# Minibinder design against a bacterial DUF2218 domain-containing protein

Target sequence: MPRSIATVTTENASRYLRQLCKHWSHRFAVEYDPEDLRQGFIDFGDGRRKVWLTAEGTLLTLTASDEQAEGLPELEVIVAKHIQRFAFKEELEFVWKPES

Starting binder: SYRELVRRLRRQLERAIKVIKNEKWIEAAKEYLRLMKRLRGAGLEGKKRILERIMDAADRIVEEAPGEYHDIVIKAIDVYKHLRKQVRAIEAAQ

The predicted pose of the binder on its target:
Amino acid sequence: MPRSIATVTTENASRYLRQLCKHWSHRFAVEYDPEDLRQGFIDFGDGRRKVWLTAEGTLLTLTASDEQAEGLPELEVIVAKHIQRFAFKEELEFVWKPES
Amino acid sequence: SYRELVRRLRRQLERAIKVIKNEKWIEAAKEYLRLMKRLRGAGLEGKKRILERIMDAADRIVEEAPGEYHDIVIKAIDVYKHLRKQVRAIEAAQ
Repeated sequence: MPRSIATVTTENASRYLRQLCKHWSHRFAVEYDPEDLRQGFIDFGDGRRKVWLTAEGTLLTLTASDEQAEGLPELEVIVAKHIQRFAFKEELEFVWKPES
Repeated sequence: SYRELVRRLRRQLERAIKVIKNEKWIEAAKEYLRLMKRLRGAGLEGKKRILERIMDAADRIVEEAPGEYHDIVIKAIDVYKHLRKQVRAIEAAQ
């Protein structure tokens, strides 16, 4: 299964995890614990696209997956764009790498 | 356009204030609207100060918003970014 990982350094890792999961929870199947913001999961409901988030200290780790490899770059852009919008007070750097 | 974005955000905030029950969100939304009005009449130094307060209000709108109000949250952020750009441009022209 094609997957891509980005590791983002920010003091607000847990906050962005919460905000992304909260805002997509009314559109997609989202799993996260509002009382423990270490992990989040988003299933886009299309049998293809999934995203995992982990927040540990200042490290926000994003894993994007698409059953169709050619769709993965678009998913990377969608995720990064939404997080960067919530991160309107800072510039985040997203470097996506294939999962080995 | 930017003017259209501002008009739509204003209408959406005014509507949501009447419906949403979260007191912290209501307070932040009202403050955002009040500060935008004050921004128009302020000189450069006042604009910079008000812009910081708008940023703080936007931050609370984002934090306290129910998930179904995603569009309002995005618009509040986008409007703030445009205001910041405008104030920076005015400052640079002096």

All structures and binding effects described here were computed, not measured.

1. With G67H and I77L, predicted binding suffered relative to the starting design, which remained the reference (the best design so far). Binder loop residue G67 had made a backbone hydrogen bond with target H26, and I77 in helix 4 had rested against target R85, F86 and F88. The variant could not be placed reliably, so its contacts were unknown.

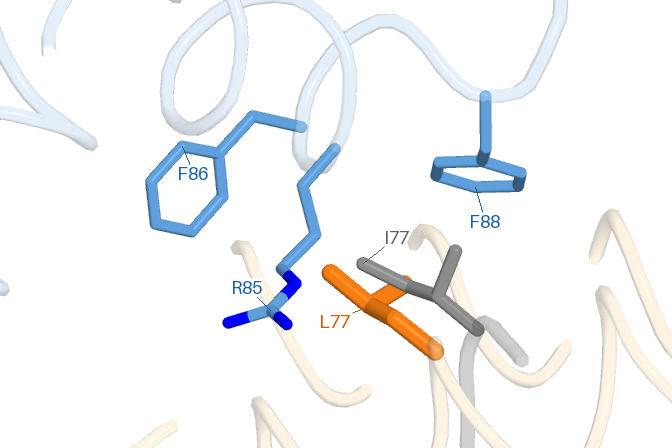
I77L with target R85, F86 and F88, showing the old side chain in gray, the new in orange and target residues in blue. Throughout, dashed lines are the polar contacts of just the one model drawn; the text counts only contacts that most of the models share.

2. Against the reference, the M55F and E64W variant lost on predicted affinity. In binder helix 3, M55 had leaned on target K89 and E64 had grazed target K22. The larger aromatic side chains may have fitted poorly, but the pose was too uncertain to tell.

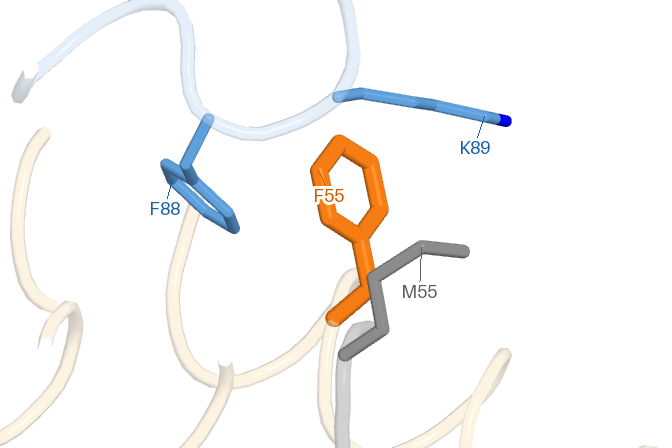
M55F with target F88 and K89.

3. Q12E and V73T raised predicted affinity greatly, and this variant became the reference. Binder position 12 in helix 1 made no lasting target contact, and position 73 in helix 4 only brushed target F86, before and after. Elsewhere, binder V62 gained contacts with target Q19 and F88, while M55 and A58 lost their packing. The edited residues' own contacts did not explain the gain.

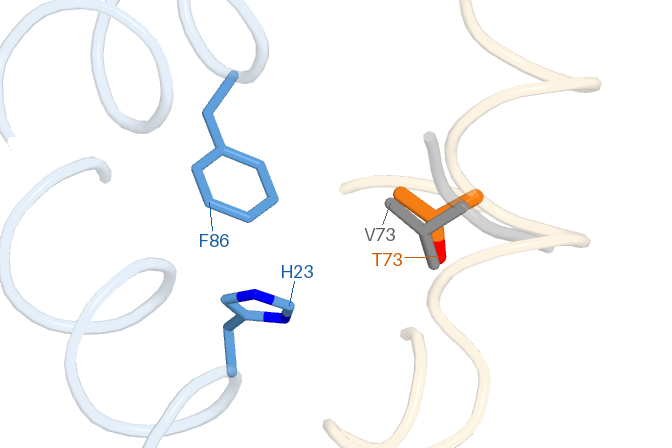
V73T with target H23 and F86.

4. According to the prediction, the H70I and I77V variant bound far worse than the reference. In binder helix 4, I70 touched target H23 and F86 but could not make histidine's hydrogen bond to H23. The shorter V77 kept target F88 and lost R85, and binder R84 lost its hydrogen bond to the F88 backbone. Either edit could have been responsible.

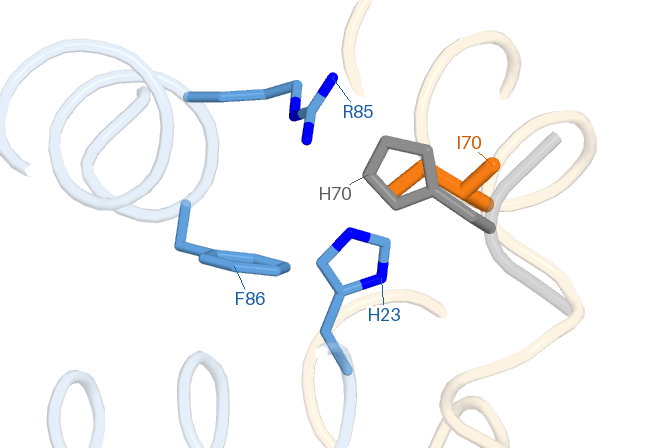
H70I with target H23, R85 and F86.

5. Following H70S and I74E, the binder was expected to bind about as tightly as the reference, which was kept. Binder S70 gave up the hydrogen bond and most of the contact with target H23. E74, also in helix 4, still lay against target R85 and added a salt bridge to it. A loss and a gain may have cancelled.

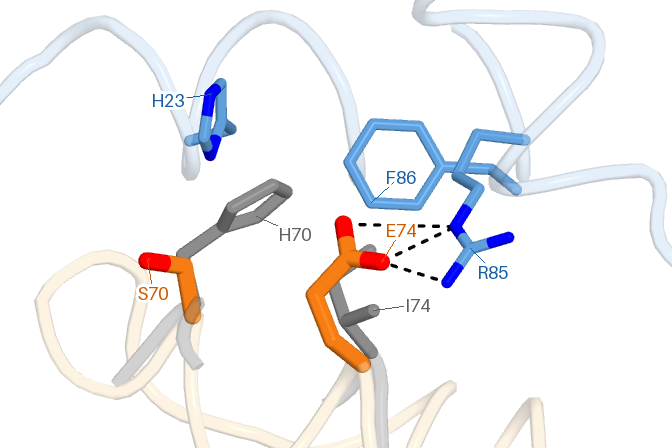
H70S and I74E with target H23, R85 and F86.

6. With V62A and E63Y in helix 3, predicted binding improved, and both edits were carried forward. Binder A62 kept a backbone hydrogen bond with target Q19 but lost packing against F88. Y63 traded a salt bridge to target R15 for broader contact across R15, R18 and Q19, retaining the backbone hydrogen bonds with R18 and K22. An aromatic ring plausibly suited these long side chains, although neither edit was tested alone.

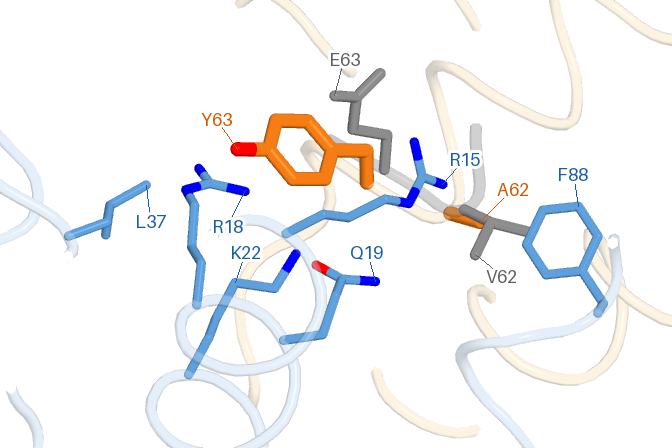
E63Y and V62A with target R15, R18, Q19, K22, L37 and F88.

7. Against the reference, the Y63Q and I77M variant lost heavily on predicted affinity. Flexible side chains replaced both the ring lying across target R15, R18 and Q19 and the branched residue touching target F86 and F88. Both patches may have loosened, but no dependable pose emerged.

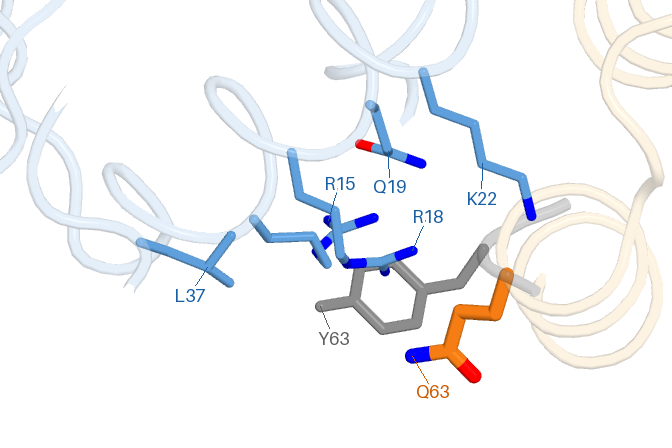
Y63Q with target R15, R18, Q19, K22 and L37.

8. Y63D and I74E lowered predicted affinity relative to the reference. Binder D63 formed salt bridges with target R15 and R18, and E74 formed one with target R85. However, position 63 no longer lay against target R18 and Q19, and binder E64 lost its bridge to R18. The added charge pairs apparently did not make up for the ring.

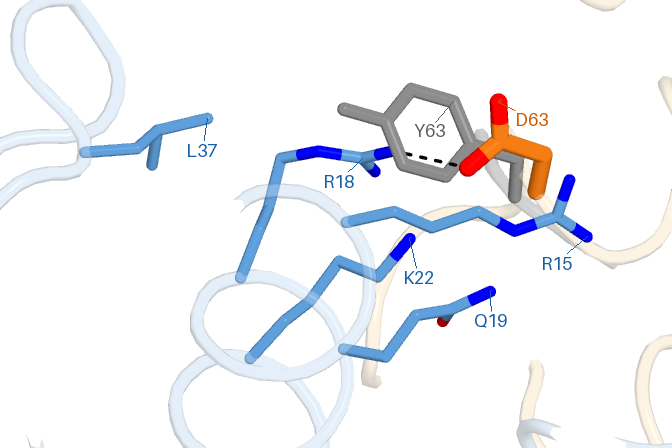
Y63D with target R15, R18, Q19, K22 and L37.

9. According to the prediction, the E64Q and I77M variant bound far worse than the reference. Neutral Q64 lost the salt bridge to target R18, and binder Y63 slipped off target Q19. M77 touched target F86 and F88 as isoleucine had. Both variants carrying I77M fared badly, suggesting that shape mattered there, though each included another edit.

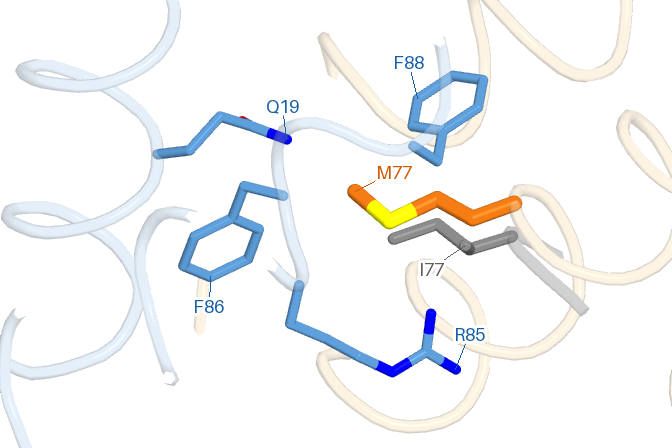
I77M with target Q19, R85, F86 and F88.

10. Following I74E and Y80F, the binder was expected to bind far less tightly than the reference. Binder E74 again paired with target R85, while F80 in helix 4 kept target F88 but lost K89. In helix 3, binder A62, Y63 and E64 each lost a polar contact. Since I74E had been part of a tie in variant 5, the missing hydroxyl was the likelier cause.

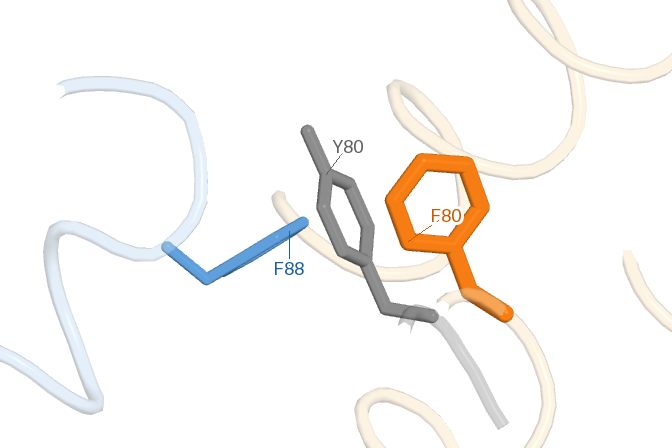
Y80F with target F88, the old binder overlaid on the new pose.

11. With W25F and I74E, predicted binding improved, making this variant the reference. Binder position 25 in helix 2 had no stable target contact with either ring. E74 replaced isoleucine's packing against target R85 with a salt bridge and a backbone hydrogen bond. Binder I77 and D78 also engaged R85, although the positively charged K81 moved close to it. Acids suit an arginine, but earlier I74E variants had not won, so W25F may have contributed through the binder's fold.

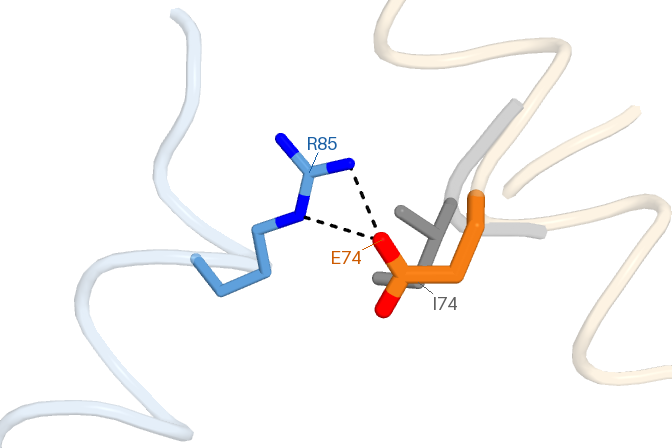
I74E with target R85.

12. Against the reference, the Y63D and H70P variant lost on predicted affinity. Binder D63 again exchanged broad packing for salt bridges to target R15 and R18, and E64 again lost its bridge. P70 kept none of histidine's contacts with target H23 and F86, and may also have disturbed helix 4.

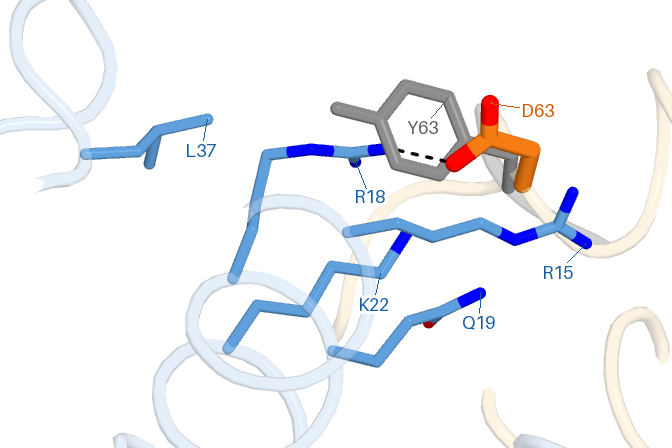
Y63D with target R15, R18, Q19, K22 and L37.

13. A62F and E74Y sharply lowered predicted affinity relative to the reference. Binder F62 lay against target Q19 and F86 instead of F88. Y74 reached target H23, R85 and F86 but forfeited the salt bridge to R85. Binder E64, H70 and I77 each lost a contact, suggesting that the added bulk displaced useful neighbors.

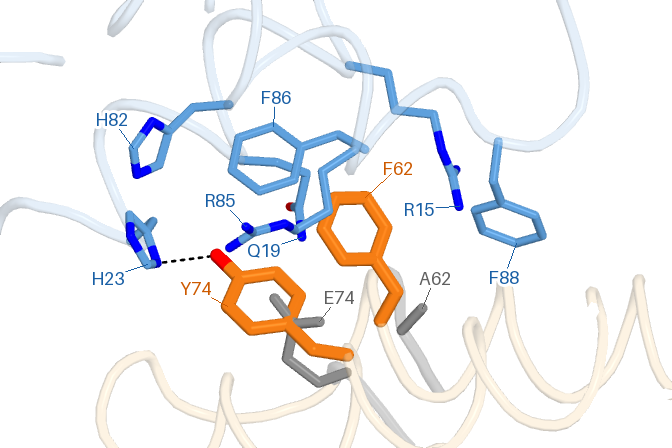
A62F and E74Y with target Q19, H23, R85, F86 and F88.

14. According to the prediction, the Y63E and H70G variant bound far worse than the reference. Binder E63 paired with target R15 and R18 but supplied none of the ring's packing, and G70 scarcely reached target H23. Binder Y80 also lost target K89. Weakening two patches at once probably hurt, and glycine may have loosened the helix.

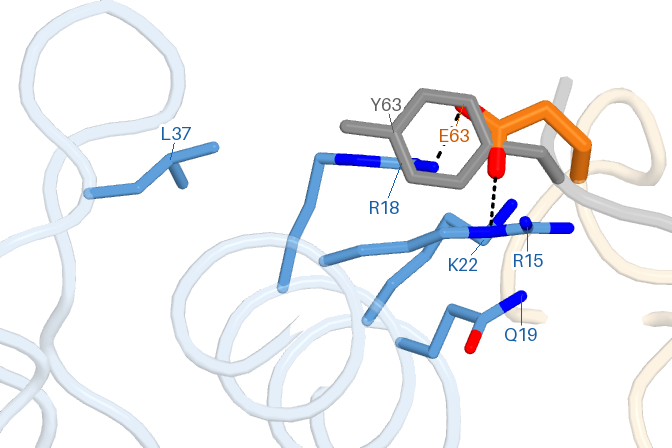
Y63E with target R15, R18, Q19, K22 and L37.

15. Following E68N and Y80D, the binder was expected to bind far less tightly than the reference. Binder loop residue E68 had touched and hydrogen-bonded to target H26, and Y80 had covered target F88 and K89. A small acid seemed a poor partner for F88, but without a trustworthy pose the cause remained open.

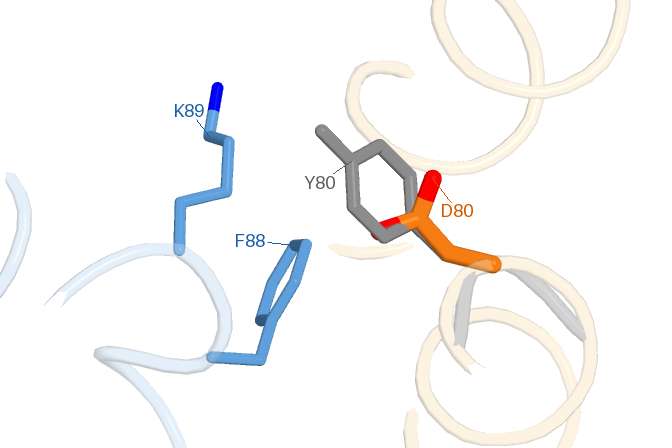
Y80D with target F88 and K89, the variant overlaid on the earlier design's pose.

16. With Y63D and A65I, predicted binding suffered greatly. Binder D63 made salt bridges to target R15 and R18 and a hydrogen bond to Q19, but lost all of tyrosine's packing. In the loop, I65 kept alanine's backbone hydrogen bond with target K22 and gained nothing from its bulk. Binder E64 lost target R18, and I77 lost target R85. Polar contacts again seemed an inadequate substitute for the ring.

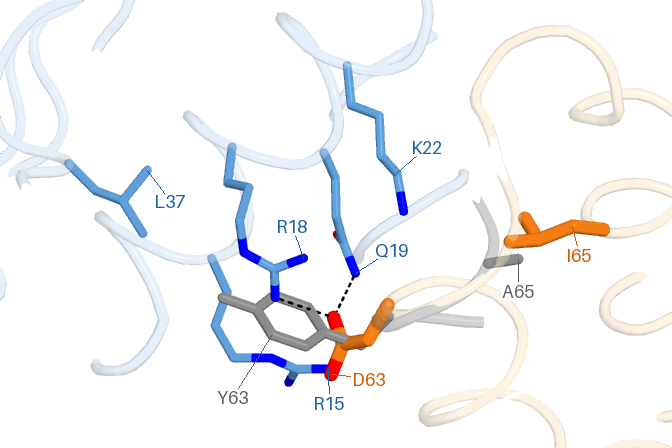
Y63D and A65I with target R15, R18, Q19, K22 and L37.

The best design was variant 11, carrying Q12E, W25F, V62A, E63Y, V73T and I74E. Its interface was modelled with confidence, and it was predicted to bind far better than the starting binder.

Final binder: SYRELVRRLRRELERAIKVIKNEKFIEAAKEYLRLMKRLRGAGLEGKKRILERIMDAADRIAYEAPGEYHDITEKAIDVYKHLRKQVRAIEAAQ

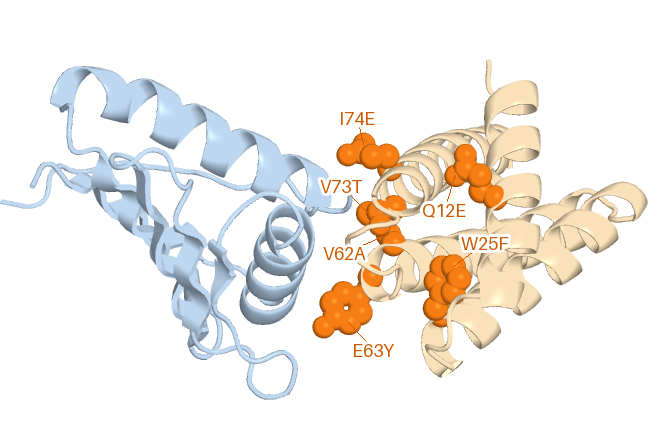
The final complex, with the target in pale blue, the binder in pale orange and side chains that differ from the start as orange spheres.

Along target R15, R18, Q19 and K22, the predictions favored a binder with tyrosine at 63, small residues at 62 and 65, and acids at 59 and 64 to pair with the arginines. Binder E68 and H70 supplied hydrogen bonds to target H26 and H23, although serine at 70 was tolerated alongside I74E. Around target R85, F88 and K89, the favored binder had acids at 74 and 78, isoleucine at 77, tyrosine at 80, and R84 reaching the F88 backbone.

The predictions disfavored variants that replaced binder Y63, I77 or Y80, removed the acid at 64, or put large rings at both 62 and 74. Extra salt bridges alone were no guide to a better predicted result. Because every edit came paired with another, these preferences remained inferences, and the largest predicted gain came from two edits with almost no direct target contact.